# Fitting a helical minibinder to a DUF1795 protein

The surface this binder covered was a stretch of β-strands and the loops around them, on a DUF1795 domain-containing protein from Oscillospiraceae. It mixed aromatic and aliphatic side chains with polar and charged groups. Nothing here was measured experimentally: both the structures and the binding effects are computational predictions.

Target sequence: MIGGNYMLQFAGGRFSAHGVSFTMPDGFYLHDEMFHPFALCCLSPNQRVYITVEIAPDGREVLSGLQALFEENPSLHPASVVRPITVNATRGYDVLYDCNNISYYQARLRFAGGQIVTCIAQCEQQSGMDLRENTAVQALLHTIRAE

Starting binder, 94 residues: SEEEKKEIKKELYEEMREQMKEMRKRFDKYMKKFEKKAKKDPKMSKEEAEEKKKDHREFFKMMLKRKRNQFQMLFDKHGLEPDDEMDEILEKYL

Predicted structure:
Amino acid sequence: MIGGNYMLQFAGGRFSAHGVSFTMPDGFYLHDEMFHPFALCCLSPNQRVYITVEIAPDGREVLSGLQALFEENPSLHPASVVRPITVNATRGYDVLYDCNNISYYQARLRFAGGQIVTCIAQCEQQSGMDLRENTAVQALLHTIRAE
Amino acid sequence: SEEEKKEIKKELYEEMREQMKEMRKRFDKYMKKFEKKAKKDPKMSKEEAEEKKKDHREFFKMMLKRKRNQFQMLFDKHGLEPDDEMDEILEKYL
């Protein structure tokens, strides 16, 4: 059941959980993911991008979590190294990877309160889009803040 | 065991069929709603409406491939190898 993920609230144009909030990028709309109800899912058909954002109240160390992703899912093929990033003074890691003609970008940010925000963007691999440099993805990432 | 893996594989294919069937049902309903709205919109030409419909159809195909990858990751988790049935299910709903 995807009954609106009770941990994610919407108020004042922002989605929030666990004291962290963000906004959906311009030109995107909500996707009611009927079989993965624990994250905000949004998409833009004309930009050909799908974005999922999940906020966890605590979590594993960010780097080891991304490395475990590939150990647990051998069908995912890294297309970049796992690199450190900083977004609005919040530290984390990101990576590009592929699976069966879909390109993925994942960023994980760890907030001072212990929250882990995971943002995953997807597009068709053959589009040639660099999801790491995608304007909507970067715009969403830069809206993430502690409240 | 091999018997448990075979049963899990069968269950995953059944779930994949059900989810893709529902995705297609919701997409068809959305496209009918889009078509009605586009006919009422004085700012949208017939050509623009057709181009947007094409964009939505292509994006739906991407969403099906994304869903296929979710099942591929479930196969990975259980040590299962997909066979021709996985692509047959996907092609049915493209």

The binder's second helix made most of the starting interface. It ran from target L43, R48 and Y50, past Q122 and Y104, to the target loop spanning N73 to L76. Each variant was built on the incumbent, the best design up to that point, and compared with it.

## 1. N to Q at position 69

Changing N to Q at position 69 sharply lowered predicted affinity. Binder N69 had rested against target C99, hydrogen bonding to its backbone and to target N100 and Y104. With glutamine, the binder could not be placed reliably. The extra methylene may have carried the amide past its partners. The starting design remained the incumbent.

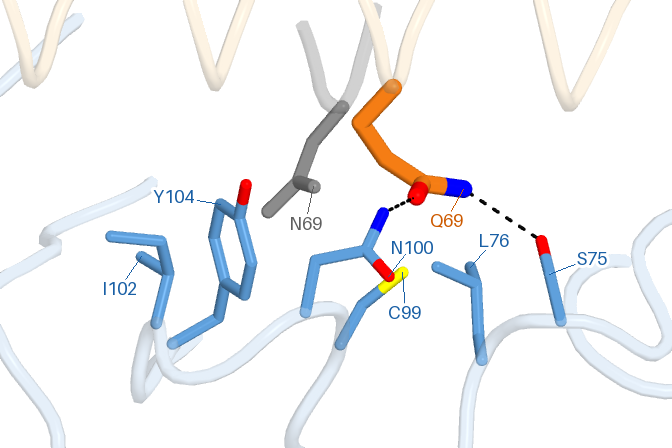
N to Q at binder position 69, with the old side chain gray, the new one orange, and target residues including C99, N100 and Y104 blue. Throughout, dashed lines are the polar contacts of just the one model drawn; the text counts only contacts that most of the models share.

## 2. D to R at position 76

The variant with D to R at position 76 was flagged as probably looser than the incumbent. Binder D76 had touched target N73 and P74 and hydrogen bonded to the backbone and side chain of S75. Arginine found no lasting partner, and the binder sat differently. A long, positive donor was presumably a poor replacement for a short acceptor, so D76 stayed.

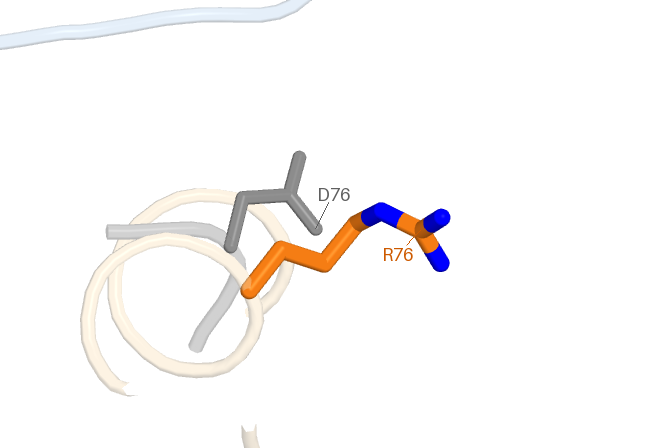
D to R at binder position 76, with the old binder overlaid on the new pose and no target residue near enough to draw.

## 3. N to M at position 69

Once N to M at position 69 was introduced, the design became a tighter predicted binder. Methionine gave up asparagine's hydrogen bonds and nestled against target L76, C99 and Y104, plausible company for a flexible hydrophobic chain.

The binder also shifted. Its Y30 reached target H31, and its K52 and H56 reached target Y29, while its H56 and F59 left target P45. The gain may therefore have reflected more than local packing. M69 was carried forward.

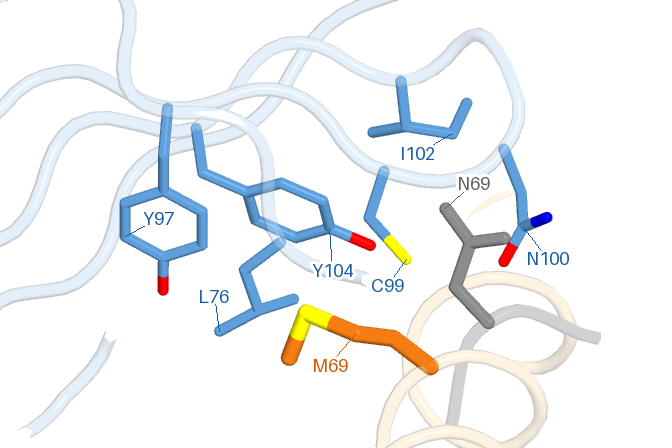
N to M at binder position 69, among target L76, Y97, C99 and Y104.

## 4. M to K at position 62, R to H at position 66

Introduced together, M to K at position 62 and R to H at position 66 produced a large loss in predicted binding. Both original residues had leaned on target Y50 and Q122, and binder R66 had hydrogen bonded to target T52, Q122 and the I120 backbone. No dependable arrangement emerged for the variant. Burying lysine's charge or losing arginine's reach could each have been responsible. Neither substitution was kept.

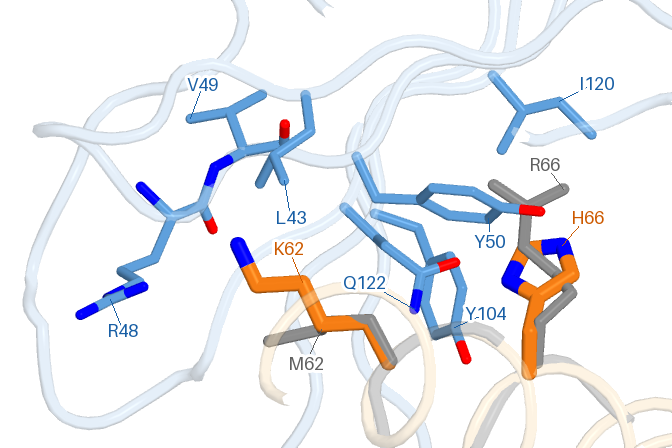
M to K at binder position 62 and R to H at 66, overlaid on the earlier pose near target Y50, I120 and Q122.

## 5. F to E at position 59, Q to I at position 72

After F to E at position 59 and Q to I at position 72, modelled binding was far worse than the incumbent's. Binder F59 had contacted target H31, C41, C42, L43 and Y50, while binder Q72 hydrogen bonded to target S75. The variant's placement was uncertain. Charge in a largely nonpolar patch, the missing amide, or both may have hurt, and the pair was dropped.

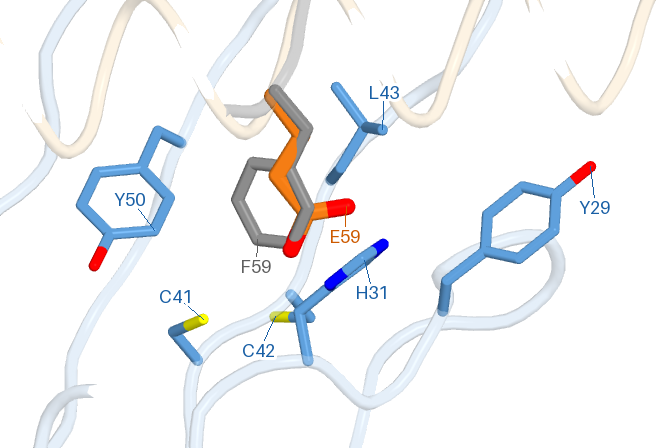
F to E at binder position 59, overlaid on the earlier pose beside target H31, C41, L43 and Y50.

## 6. M to H at position 73

The substitution M to H at position 73 was predicted to be strongly affinity-lowering. Methionine had lain against target N73 and L76. The binder now adopted a different pose, with histidine meeting target D58, G59 and R60. A rigid, polar ring may have been unable to reproduce the hydrophobic contact with target L76. M73 stayed.

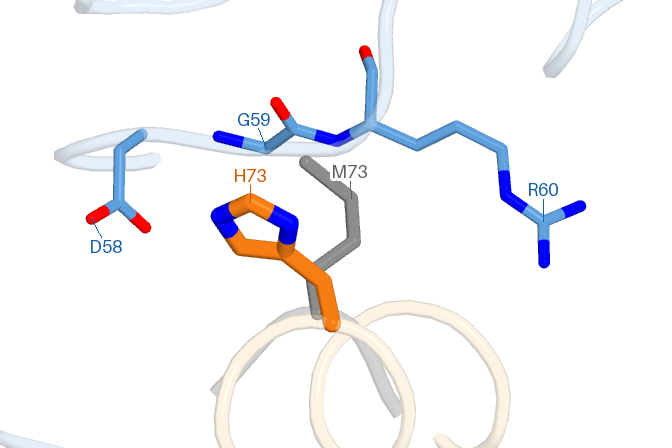
M to H at binder position 73 near target D58, G59 and R60, with the old binder overlaid on the new pose.

## 7. M to F at position 69

Changing M to F at position 69 lowered predicted affinity. Phenylalanine retained target L76, C99 and Y104 and added Y97, but farther away binder K52 lost target Y29 and binder H56 lost target H31. Accommodating the stiff ring may have compromised the fit along the helix. The incumbent kept M69.

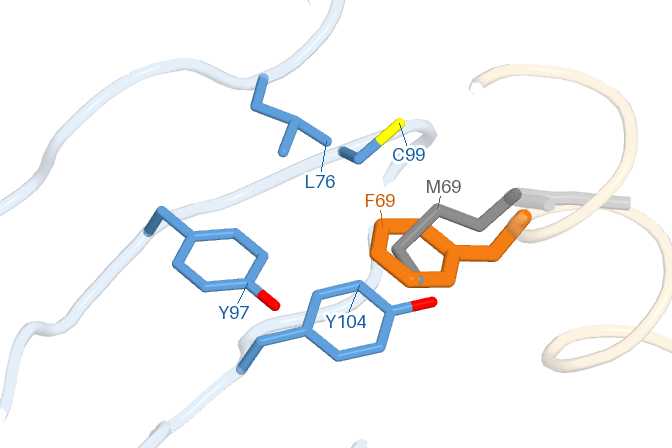
M to F at binder position 69, beside target L76, Y97, C99 and Y104.

## 8. R to K at position 66

The variant with R to K at position 66 was predicted to be much looser than the incumbent. Arginine had linked target T52, Q122 and the I120 backbone, whereas lysine left the binding mode unresolved. Since both are positive, the important feature was probably arginine's broad guanidinium group, which can donate hydrogen bonds in several directions. R66 stayed.

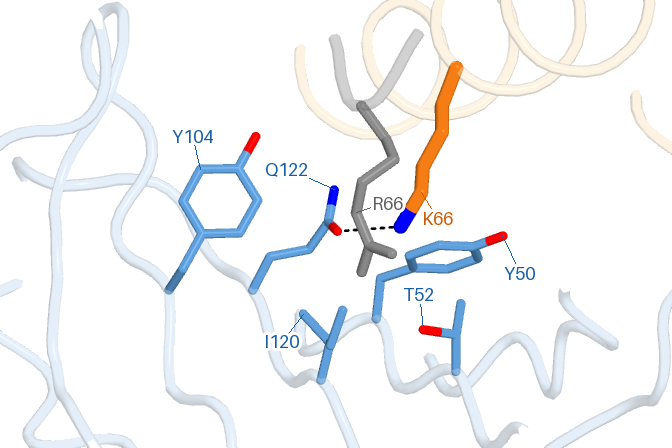
R to K at binder position 66, with target Y50, T52, I120 and Q122.

## 9. F to L at position 59

Once F to L at position 59 was introduced, the design became a tighter binder in the predictions. Leucine kept target H31 and Y50 but gave up C41, C42 and L43, and binder D55 lost target P45. Those losses do not explain the gain, though a smaller hydrophobic group may have fitted with less strain. This variant became the incumbent, carrying L59 and M69.

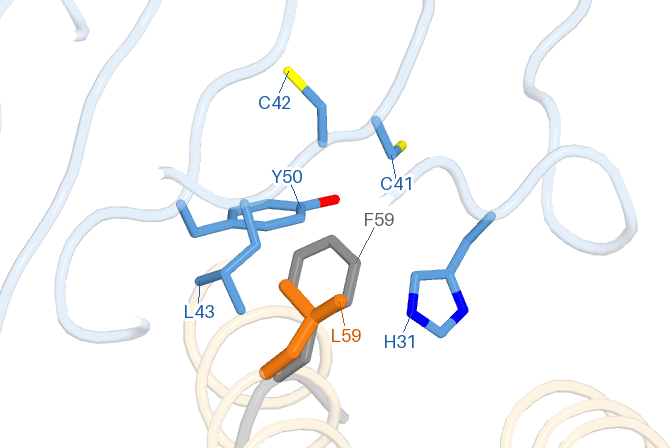
F to L at binder position 59, with target H31, C41, C42, L43 and Y50.

## 10. M to E at position 69

Introduced into the incumbent, M to E at position 69 produced a large loss in computed binding. Methionine had sat among target L76, C99 and Y104, but glutamate yielded no trustworthy complex. Stripping water from a carboxylate was probably too costly among these uncharged neighbours. M69 was retained.

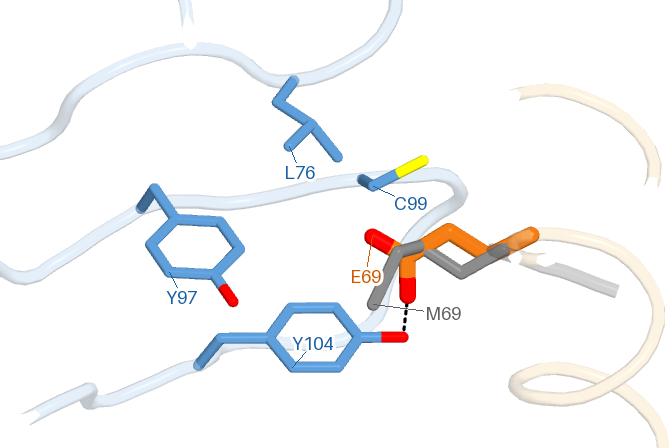
M to E at binder position 69, near target L76, Y97, C99 and Y104.

## 11. D to I at position 76

After D to I at position 76, predicted binding was far worse than the incumbent's. Aspartate had engaged target N73, P74 and S75, while the variant had no well-defined placement. Isoleucine's side chain cannot hydrogen bond, so losing the polar link to target S75 was a likely cause. D76 stayed.

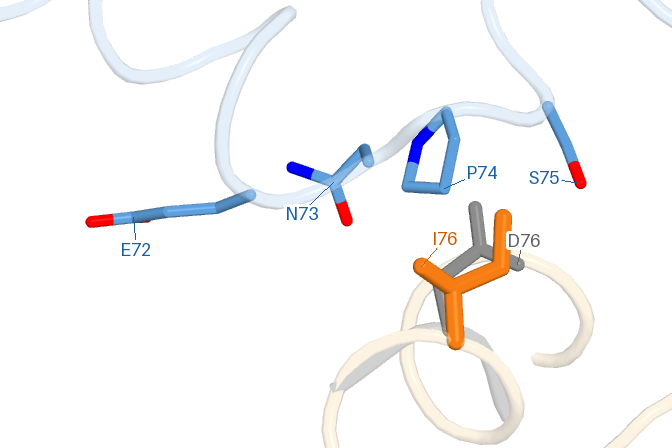
D to I at binder position 76, overlaid on the earlier pose beside target N73, P74 and S75.

## 12. L to Y at position 59

The substitution L to Y at position 59 was computed to be strongly affinity-lowering. Tyrosine kept target H31 and Y50 and added M34, F35 and C41. However, binder M63 and R66 lost contact with target Y50, and binder K54 approached the similarly positive target R48. The bulky ring and its hydroxyl may have disturbed neighbouring interactions despite touching more surface. L59 remained.

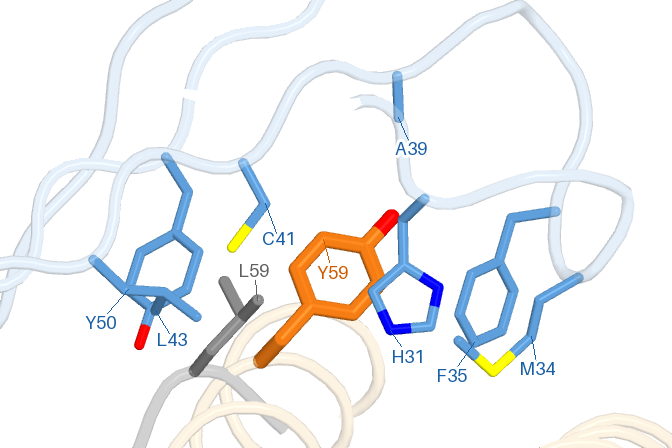
L to Y at binder position 59, among target H31, M34, F35, C41 and Y50.

## 13. D to F at position 76

Changing D to F at position 76 greatly reduced predicted affinity. The ring touched target P74 and S75 but lacked aspartate's hydrogen bonds. The binder shifted, its R68 losing a hydrogen bond to target N100 and its Q72 losing packing against target S75. Nonpolar contact apparently could not replace an acceptor at this loop, and D76 was kept.

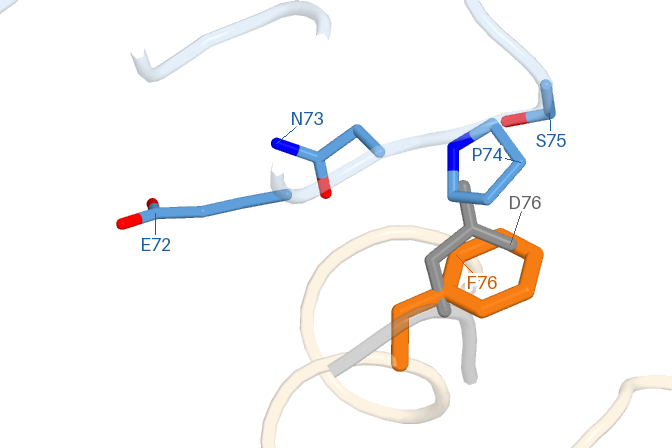
D to F at binder position 76, next to target E72, N73, P74 and S75.

## 14. M to N at position 69

The variant with M to N at position 69 was predicted to be about level with the incumbent. Asparagine traded methionine's hydrophobic contacts for its original hydrogen bonds to target C99, N100 and Y104, while binder R68 lost its bond to N100. Methionine had been favored when the binder carried F59, so its advantage seemed to depend on context. The incumbent, with M69, stood.

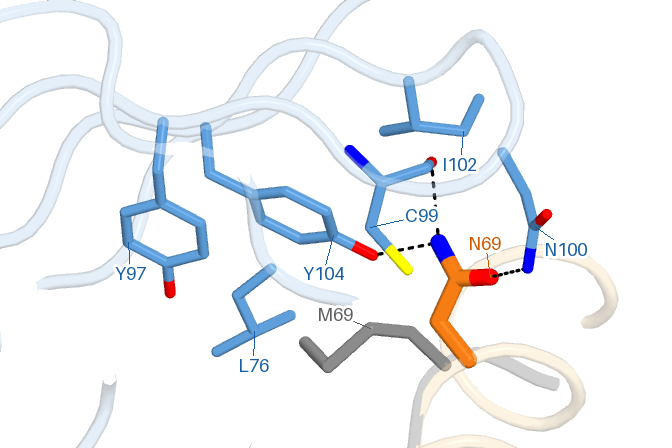
M to N at binder position 69, with target L76, C99, N100 and Y104.

## 15. R to I at position 66

Once R to I at position 66 was introduced, the design became a much weaker predicted binder. No convincing pose replaced the one in which arginine bridged target T52, I120 and Q122. Short, branched and nonpolar, isoleucine probably lacked both the reach and the chemistry for this site. R66 stayed.

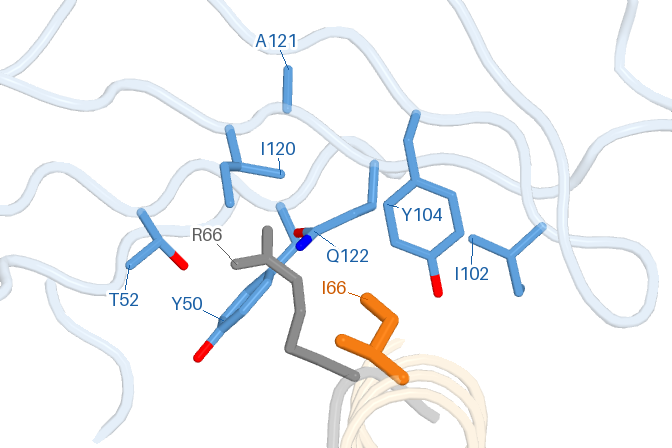
R to I at binder position 66, near target Y50, T52, I120 and Q122.

## 16. D to E at position 55, E to W at position 58

Introduced into the incumbent, D to E at position 55 and E to W at position 58 produced a gain in predicted binding. Binder residue 55 moved from target Y29 to L43. Binder E58 had lacked a steady partner, whereas tryptophan lay against target L43, R48, V49 and Y50 and hydrogen bonded to E124. Binder E51 gained a salt bridge to target R48, while binder K65 lost one to target E124.

The indole's broad face and NH donor plausibly suited this mixed surface, but neither substitution was tested alone. Both were carried forward.

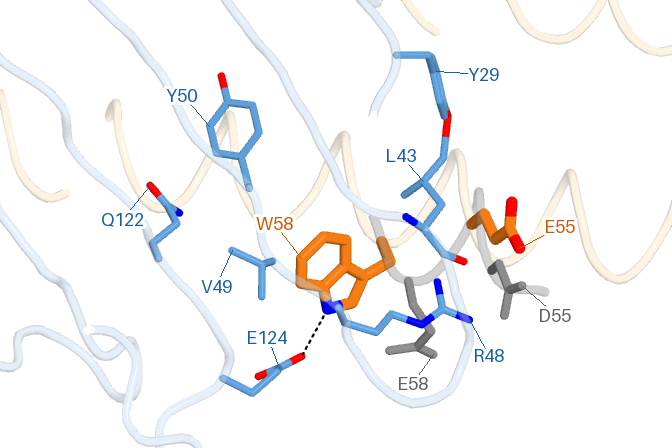
D to E at binder position 55 and E to W at 58, with target Y29, L43, R48, Y50 and E124.

## 17. M to Q at position 63, L to F at position 90

After M to Q at position 63 and L to F at position 90, expected binding was on par with the incumbent's. Glutamine kept methionine's contacts with target F35 and Y50 but lost M34. In the binder's third helix, L90 had only grazed target N100, and phenylalanine made no consistent contact. Both substitutions may have been tolerated, or their effects may have cancelled. Neither was adopted.

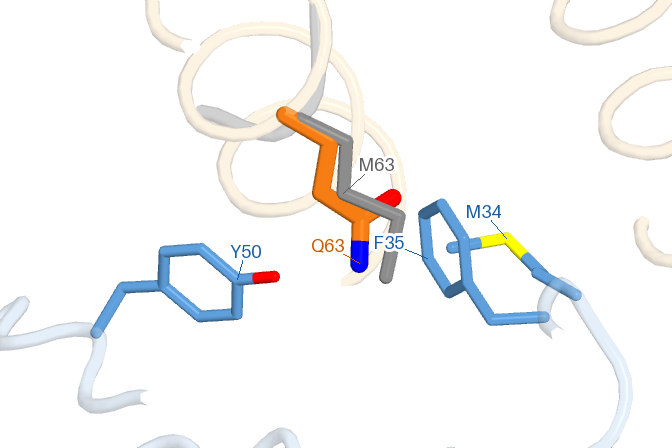
M to Q at binder position 63, beside target M34, F35 and Y50.

## 18. E to D at position 22

The substitution E to D at position 22 was predicted to be roughly affinity-preserving. In the binder's first helix, E22 had merely brushed target F35, and the shorter aspartate had no regular partner. Binder W58 lost target L43 and binder L59 lost target M34, without evident cost. The position appeared peripheral, and E22 stayed.

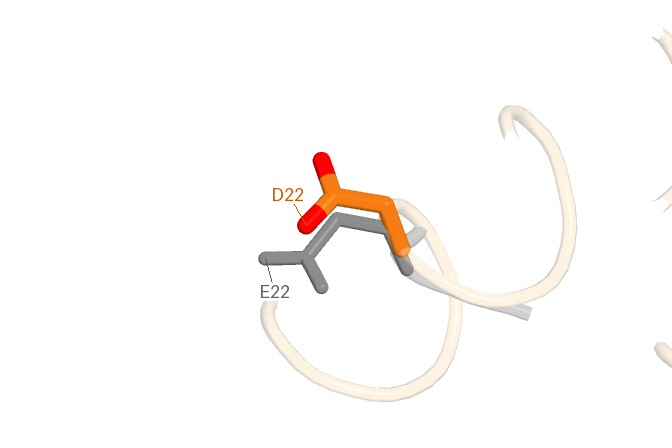
E to D at binder position 22, with no target residue close enough to draw.

## The resulting design

Variant 16 was the best overall, with far better predicted binding than the start. It carried D to E at position 55, E to W at position 58, F to L at position 59 and N to M at position 69.

Final sequence: SEEEKKEIKKELYEEMREQMKEMRKRFDKYMKKFEKKAKKDPKMSKEEAEEKKKEHRWLFKMMLKRKRMQFQMLFDKHGLEPDDEMDEILEKYL

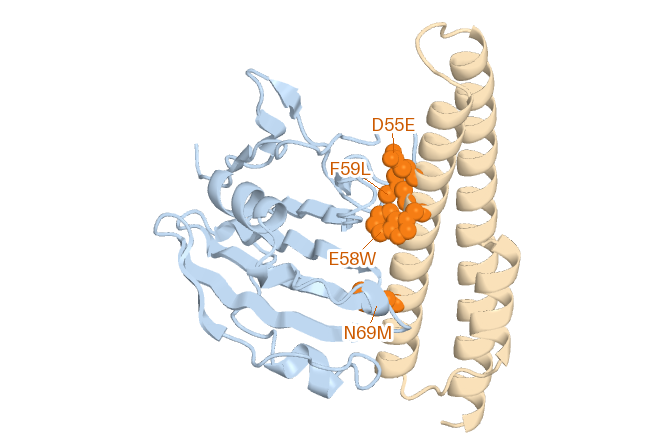
The whole final complex, with the target pale blue, the binder pale orange and side chains that differ from the start as orange spheres.

## What this target wants from a binder

The predictions favored a helix combining precise polar anchors with well-sized hydrophobic groups. The anchors were binder R66, bonding to target T52, Q122 and the I120 backbone, and binder D76, bonding to target S75. Leucine was preferred to aromatic rings at binder position 59, against target H31 and Y50, and methionine to histidine at 73, against target L76. Binder position 69 accepted either methionine's packing or asparagine's hydrogen bonds near target C99 and Y104. Binder E55 and W58 were favored as a pair around target L43.

The same predictions argued against replacing binder R66, even with lysine, and against arginine or hydrophobic residues at 76. They also disfavored glutamine, glutamate or phenylalanine at 69 and tyrosine at 59. At those two positions, a side chain that fitted alongside its neighbours appeared more valuable than one that touched more of the target.